# Nanobody variants against a Sungbacteria SLT domain protein

The target is a transglycosylase SLT domain-containing protein from Candidatus Sungbacteria.

Target sequence: MDVKEFAERTAREAGLRPDLIQNLIRCESEWKLDAKGDNGASYGILQFKAPTFALFSKKYGLEDLEIENPYHQIELASLMIRDGYIIHWKNCGKKLGLIK

Starting nanobody, numbered sequentially along the chain: QVQLVESGGGLVQAGGSLRLSCAASGATSDIYAVTWFRQAPGKEREFVAAVNLVDGTTTYLPSVKGRFTISRDNAKNTVYLQMSSLKPEDTAVYYCGGSRRPSYMKESRIDYWGQGTQVTVSS

In silico complex, binder last:
Amino acid sequence: MDVKEFAERTAREAGLRPDLIQNLIRCESEWKLDAKGDNGASYGILQFKAPTFALFSKKYGLEDLEIENPYHQIELASLMIRDGYIIHWKNCGKKLGLIK
Amino acid sequence: QVQLVESGGGLVQAGGSLRLSCAASGATSDIYAVTWFRQAPGKEREFVAAVNLVDGTTTYLPSVKGRFTISRDNAKNTVYLQMSSLKPEDTAVYYCGGSRRPSYMKESRIDYWGQGTQVTVSS
């Protein structure tokens, strides 16, 4: 299954709108798997910062996840968004109406 | 639903080889990875090898790397574990598991389990 299909399935299974994660990815990186932002501090399809990725991977017992893997970013983001941590995507979250 | 059925276990002398099969049926398109675990008497289930069905990546427990090879036959919906240079410490019940998500190296992340197949390695 490709990354776009995985994002839709993952959002649906987290109880989110099926296109929520896809729309966030488009806003954050335009689907570039190796995108670098914030002077290199943010990486990948969902523009994770390494400290944030590590913190939440530990929180969910998923320490084997790797920030470089787009499927891992989608999985972790789905759990974070489900649990109310959308603030880590503040700019795109506001643009998409996910943050007031 | 997904059903996984292991086969190919048995008794083998040290230094010998076995090939385990994990045949998948049902809604198999949802499986992200297939993982082999094993459980020796009195021990917890441990990761052995995995194949990522999305990108083909394989991962091995260090103690079996170079001796075990995981492979797949998509036409048969079957994953194989070729075990060579077997040692008595490889004696265990071997289970195949299917995960719908990344992080498929942990027992708790497996969504579908087979019933297991016994491998016994005698000296």

All structures and binding outcomes here are computed predictions, not measurements.

1. Val54Phe + Met105Thr. In the binder's CDR2, Val54 rests against the target's Tyr71, while Met105 in CDR3 only grazes the target's Asp64. Against the starting design, the pair is predicted to make a better binder, and it becomes the current lead. Phe54 reaches the target's Met1 and Phe6 as well as Tyr71, and Thr105 hydrogen bonds to Asp64. Fuller coverage of a hydrophobic patch and the new polar contact could both contribute.

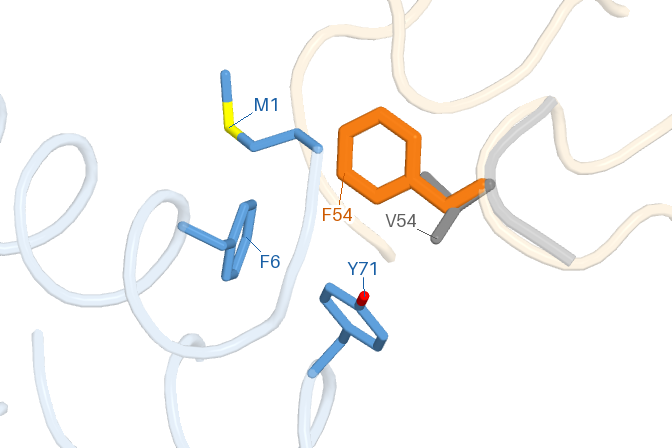
Val54Phe beside the target's Met1, Phe6 and Tyr71, with the old side chain gray, the new one orange and target residues blue. These views use one predicted model apiece and draw its polar contacts as dashes; the description keeps to bonds found in a majority of the models.

2. Tyr32Asp + Phe54Trp + Ser103Val. Tyr32 in CDR1 lies against the target's Tyr71, and Phe54 covers the Met1, Phe6 and Tyr71 patch. Ser103 in CDR3 touches the target's Leu62 and hydrogen bonds to Asp64. When these mutations enter the current lead, predicted binding declines sharply, and they are dropped. No reliable bound arrangement emerges. Losing the ring at 32 or the hydroxyl at 103 may matter, but the effects cannot be separated.

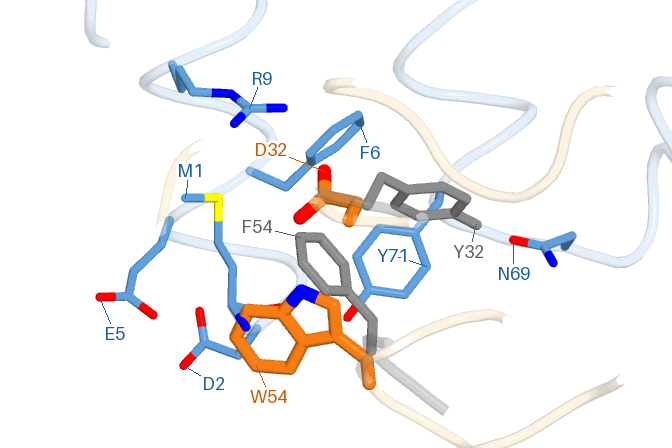
Phe54Trp and Tyr32Asp overlaid on the lead's pose, near the target's Met1, Phe6, Arg9 and Tyr71.

3. Val34Met + Asn52Ser + Arg101Lys. Val34 and Asn52 have no consistent target contact, while Arg101 in CDR3 forms a salt bridge with the target's Glu75. Carrying these mutations, the modelled complex appears more stable than the current lead, and all are kept. Met34 and Ser52 also lack steady contacts, and Lys101 lies against Glu75 without the bridge. Binder Ser103 trades the target's Asp64 for hydrogen bonds to Glu75, binder Asp55 gains one to the target's Asn69, and binder Lys106 loses a salt bridge to Glu63. The benefit may come from this rearrangement, with no single mutation clearly responsible.

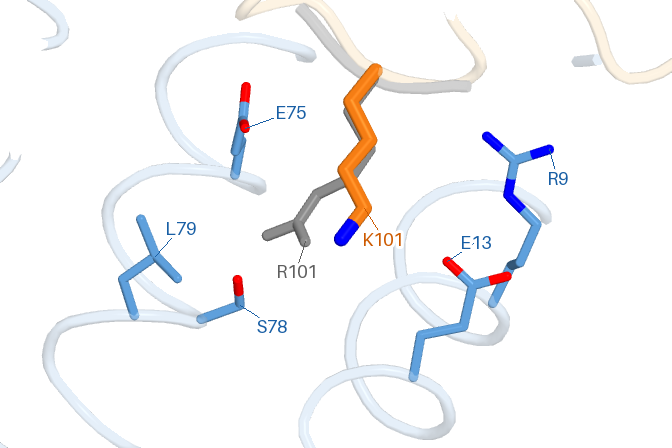
Arg101Lys with the target's Arg9, Glu13 and Glu75.

4. Pro102Leu. Pro102 in CDR3 nestles among the target's Phe6, Tyr71, His72 and Glu75. Against the current lead, leucine is predicted to give a much poorer binder and is not kept. The variant cannot be placed on the target with confidence. Proline's compact ring probably both fits this aromatic site and restrains the loop, a combination leucine cannot supply.

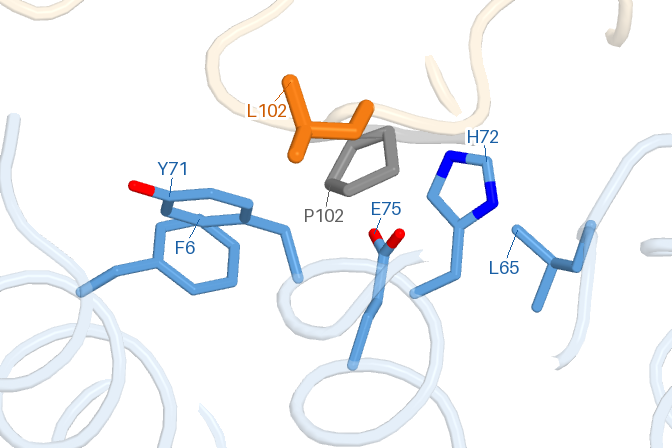
Pro102Leu among the target's Phe6, Leu65, Tyr71, His72 and Glu75.

5. Arg109Asn. Arg109 in CDR3 forms a salt bridge with the target's Glu75. When asparagine is introduced into the current lead, predicted binding improves, and the mutation is carried forward. Asn109 only brushes the target's Leu62, while binder Lys106 gains a hydrogen bond to the target's Tyr60 backbone. The bridge seems dispensable, perhaps because a shorter side chain lets CDR3 settle more comfortably.

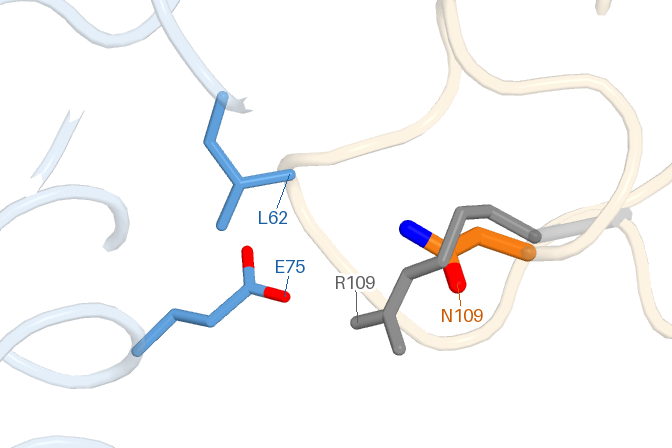
Arg109Asn near the target's Leu62 and Glu75.

6. Phe54Val + Asp55Leu. Phe54 covers the target's Met1, Phe6 and Tyr71, and its CDR2 neighbor Asp55 hydrogen bonds to the target's Asn69. Carrying both mutations, the modelled complex appears far less stable than the current lead, which stays in place. Val54 and Leu55 each touch only Tyr71, and binder Lys106 shifts its backbone partner from the target's Tyr60 to Gly61. Uncovering Met1 and Phe6 and losing the Asn69 bond are both plausible costs.

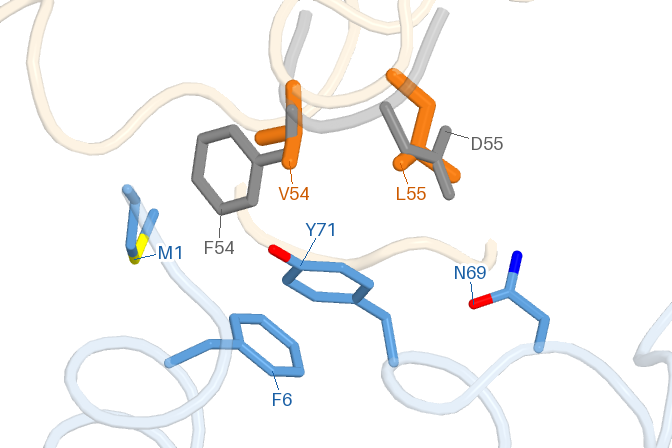
Phe54Val and Asp55Leu with the target's Met1, Phe6, Asn69 and Tyr71.

7. Ser99Thr. Ser99, near the start of CDR3, makes no steady contact with the target. Against the current lead, threonine is predicted to give a poorer binder and is set aside. Thr99 makes none either, but nearby contacts change. Binder Ser103 leaves the target's Glu75 for Asp64, and binder Arg100 no longer packs against the target's Arg9. A new salt bridge from binder Lys101 to Glu75 and a backbone bond from binder Tyr104 to Asp64 do not compensate. The branched side chain may nudge the loop out of position.

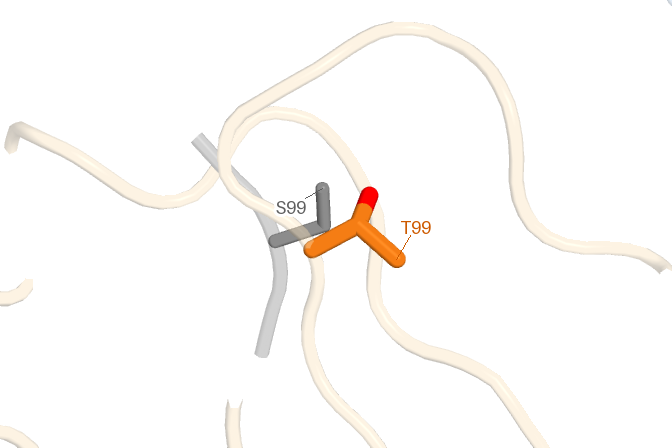
Ser99Thr, with no target residue close enough to be drawn.

8. Phe54Trp. Phe54 sits on the hydrophobic patch formed by the target's Met1, Phe6 and Tyr71. When tryptophan alone is introduced into the current lead, predicted binding improves, and this variant takes over. Trp54 touches the same residues, probably covering them more fully with its larger ring system. Binder Tyr32 gains a hydrogen bond to the target's His72, and binder Thr59 and Lys106 settle against Asp64 and Gly61 respectively, although Thr105 loses its hydrogen bond to Asp64. In hindsight, tryptophan is unlikely to explain variant 2.

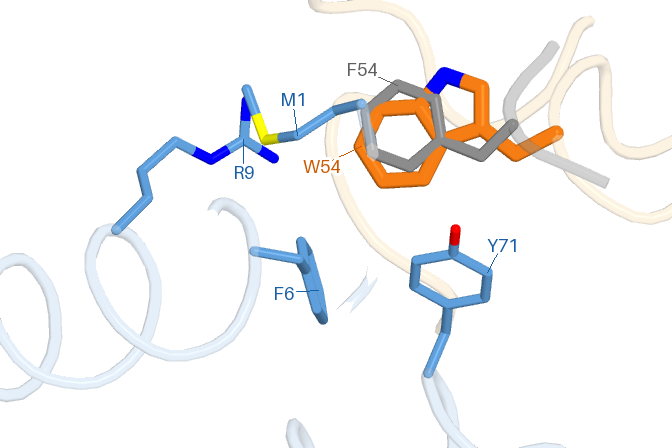
Phe54Trp with the target's Met1, Phe6, Arg9 and Tyr71.

9. Tyr32Phe + Arg100Lys. Tyr32 contacts the target's Tyr71 and hydrogen bonds to His72. Arg100 in CDR3 forms a salt bridge with the target's Glu13 and, despite their like charges, lies against Arg9, with a backbone hydrogen bond to it. Carrying this pair, the modelled complex appears much less stable than the current lead, so neither is kept. No dependable binding mode is found. Both changes look conservative, yet phenylalanine lacks the hydroxyl and lysine lacks the flat guanidinium group, and either could matter.

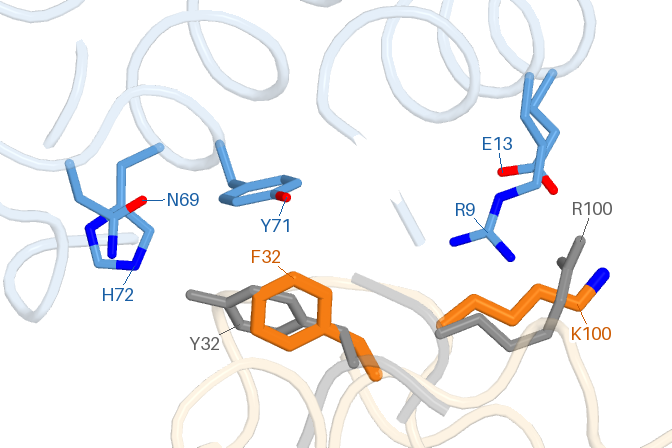
Arg100Lys and Tyr32Phe with the target's Arg9, Glu13, Tyr71 and His72.

10. Thr105Asp. Thr105 rests against the target's Asp64. Against the current lead, aspartate is predicted to make a far poorer binder and is discarded. Its position on the target is uncertain. The likely cause is repulsion, since the mutation puts a carboxylate beside Asp64 in an acidic target loop that also holds Glu63 and Glu66.

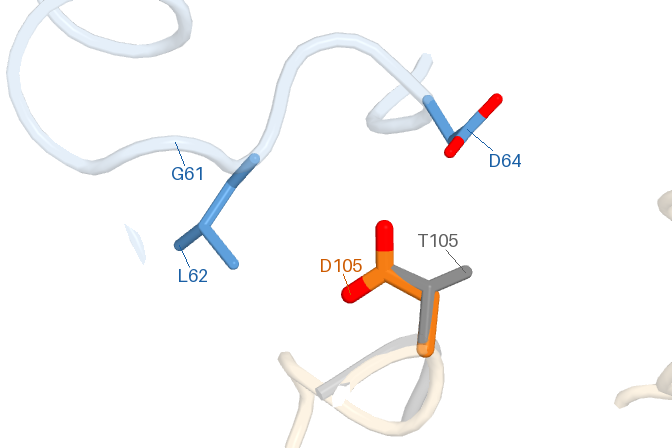
Thr105Asp overlaid on the lead's pose, beside the target's Gly61, Leu62 and Asp64.

11. Ser103Arg. Ser103 touches the target's Leu62 and hydrogen bonds to Glu75 through both its backbone and its side chain. When arginine is introduced into the current lead, predicted binding falls steeply, and serine stays. The model finds no convincing placement. A positive charge might seem suited to Glu75, but the space probably requires a small residue that can hydrogen bond at close range.

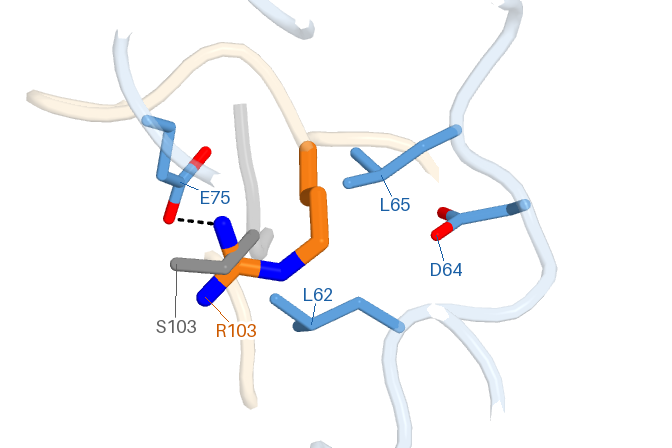
Ser103Arg with the target's Leu62, Asp64, Leu65 and Glu75.

12. Pro102Ala. Pro102 fills the site lined by the target's Phe6, Tyr71, His72 and Glu75. Carrying alanine, the modelled complex appears far less stable than the current lead, and proline is retained. Ala102 touches Tyr71 and makes backbone hydrogen bonds to His72 and Glu75, but misses Phe6. Binder Thr105 regains its bond to Asp64, while binder Tyr32, Thr59 and Lys106 lose their links to His72, Asp64 and Tyr60 respectively. Together with variant 4, this suggests that proline's shape and rigidity support the wider interface.

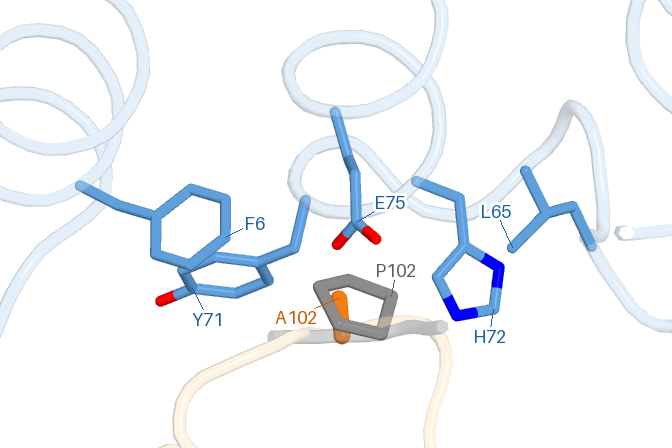
Pro102Ala among the target's Phe6, Leu65, Tyr71, His72 and Glu75.

13. Asp30Glu + Arg100Lys + Lys106Ile. Asp30 in CDR1 has a backbone hydrogen bond to the target's Arg9, and Arg100 engages Arg9 and Glu13. Lys106 lies along the target's Gly61 and Leu62 and bonds to the Tyr60 backbone. Against the current lead, the combination is predicted to give a much weaker binder and is dropped. It yields no trustworthy pose. Isoleucine cannot supply lysine's side-chain hydrogen bond, and Arg100Lys recurs from variant 9, but neither is tested alone.

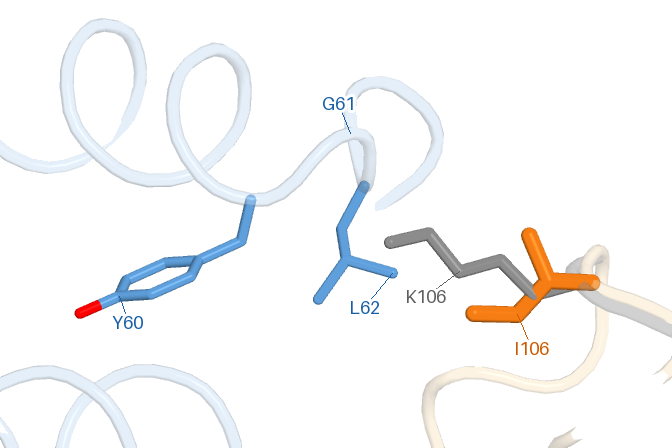
Lys106Ile overlaid on the lead's pose, beside the target's Tyr60, Gly61 and Leu62.

14. Ser29Trp + Asp30Gln. In CDR1, Ser29 just reaches the target's Met1, and Asp30 has its backbone bond to Arg9. When the pair is introduced into the current lead, predicted binding declines greatly, and both are left out. The binder has no well-defined position. Tryptophan may crowd this edge of the site, or glutamine may forfeit a favorable charge near Arg9.

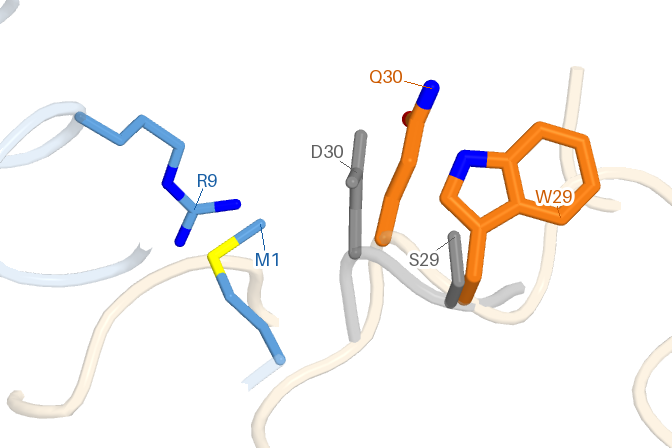
Ser29Trp and Asp30Gln overlaid on the lead's pose, near the target's Met1 and Arg9.

15. Ser29Thr + Tyr32Gly + Asp55Glu. Ser29 skims the target's Met1, Tyr32 engages Tyr71 and His72, and Asp55 bonds to Asn69. Carrying these mutations, the modelled complex appears much less stable than the current lead, which is retained. The bound geometry is unresolved. Removing the whole Tyr32 side chain is the most drastic change, though the longer acid at 55 or the branch at 29 may contribute.

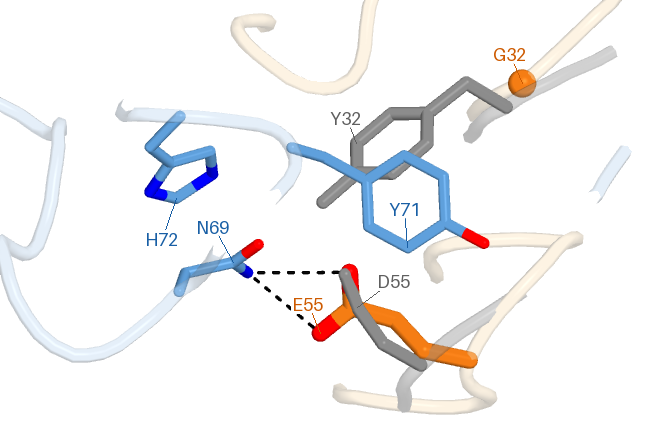
Asp55Glu and Tyr32Gly with the target's Asn69, Tyr71 and His72.

16. Arg100Met + Ser103Asp + Lys106Asn. These CDR3 residues engage the target's Arg9 and Glu13, Leu62 and Glu75, and Tyr60 through Leu62, respectively. Against the current lead, the set is predicted to make a far poorer binder and is not adopted. No credible placement results. Removing two positive charges and adding a negative one probably suits this largely acidic surface badly.

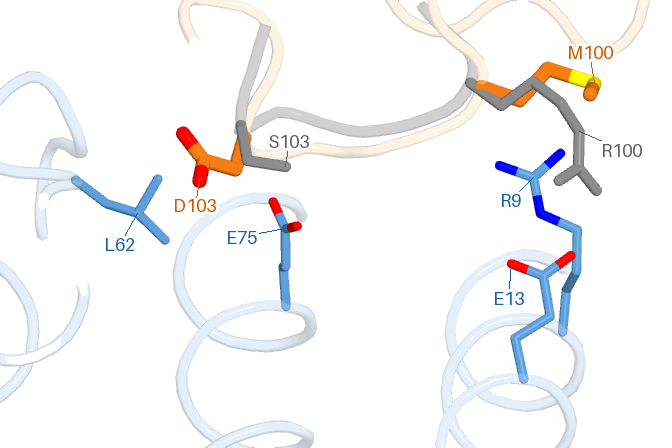
Arg100Met and Ser103Asp overlaid on the lead's pose, with the target's Arg9, Glu13, Leu62 and Glu75.

17. Tyr32Glu. Tyr32 lies against the target's Tyr71 and hydrogen bonds to His72. When glutamate is introduced into the current lead, predicted binding drops sharply, and tyrosine stays. The model cannot settle on a pose. This isolated change shows that the position matters, probably because tyrosine supplies both an aromatic face and a well-placed hydroxyl.

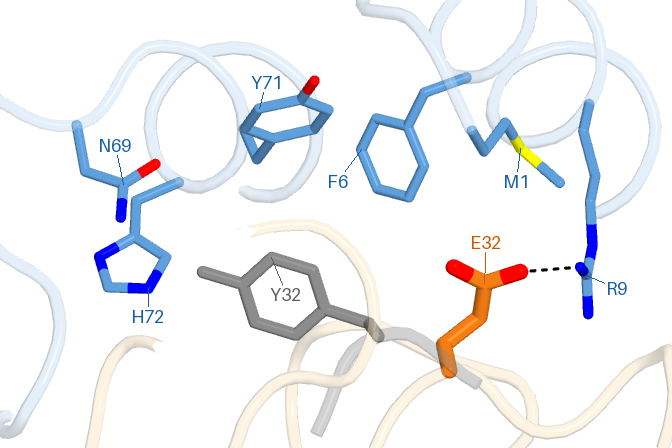
Tyr32Glu with the target's Phe6, Arg9, Tyr71 and His72.

18. Asp55Asn + Ser103Asp. Asp55 hydrogen bonds to the target's Asn69, while Ser103 touches Leu62 and bonds to Glu75. Carrying the pair, the modelled complex appears far less stable than the current lead, and both are dropped. Its arrangement is unreliable. Asn55 could in principle still hydrogen bond, so repulsion between Asp103 and Glu75 is the likelier cause, though it is not isolated.

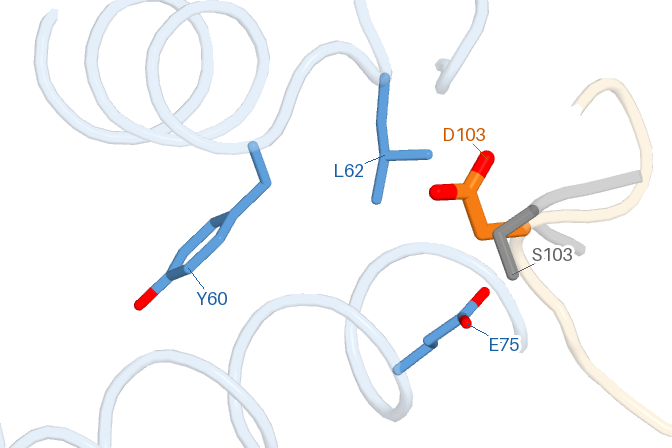
Ser103Asp overlaid on the lead's pose, with the target's Tyr60, Leu62 and Glu75.

The best design is variant 8, which carries Val34Met + Asn52Ser + Val54Trp + Arg101Lys + Met105Thr + Arg109Asn. It is predicted to bind far better than the starting nanobody, and its interface is modelled with confidence.

Final sequence: QVQLVESGGGLVQAGGSLRLSCAASGATSDIYAMTWFRQAPGKEREFVAAVSLWDGTTTYLPSVKGRFTISRDNAKNTVYLQMSSLKPEDTAVYYCGGSRKPSYTKESNIDYWGQGTQVTVSS

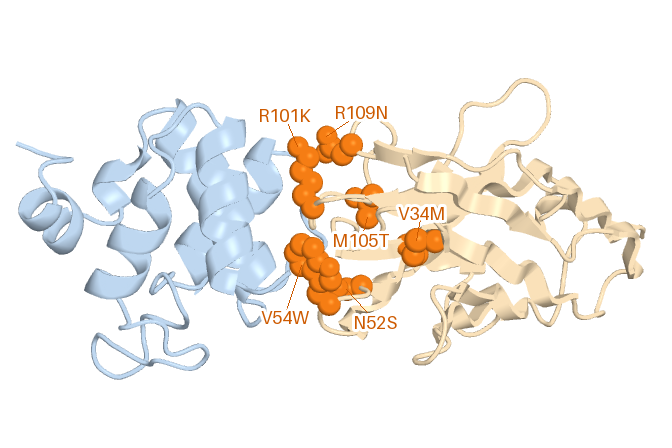
The final complex, with the target pale blue, the binder pale orange and side chains that differ from the start as orange spheres.

The predictions favor a binder that covers the target's Met1, Phe6, Tyr71 and His72 with rings: a large aromatic at 54, preferably tryptophan, tyrosine at 32 and proline at 102. Around this core they favor a small hydroxyl side chain at 103 for Glu75 and neutral threonine at 105 beside Asp64. Binder Arg100 at the target's Arg9 and Glu13, Asp30 at Arg9, Asp55 at Asn69 and Lys106 along Tyr60 to Leu62 also appear worth keeping, although they are only ever changed alongside other residues.

The predictions disfavor acidic side chains facing the target's Asp64 or Glu75, bulk at binder position 103, replacement of Tyr32 or Pro102, and even a small branch at 99. Salt bridges to Glu75 from 101 or 109 appear unnecessary, and a close fit with well-placed hydrogen bonds seems to count for more.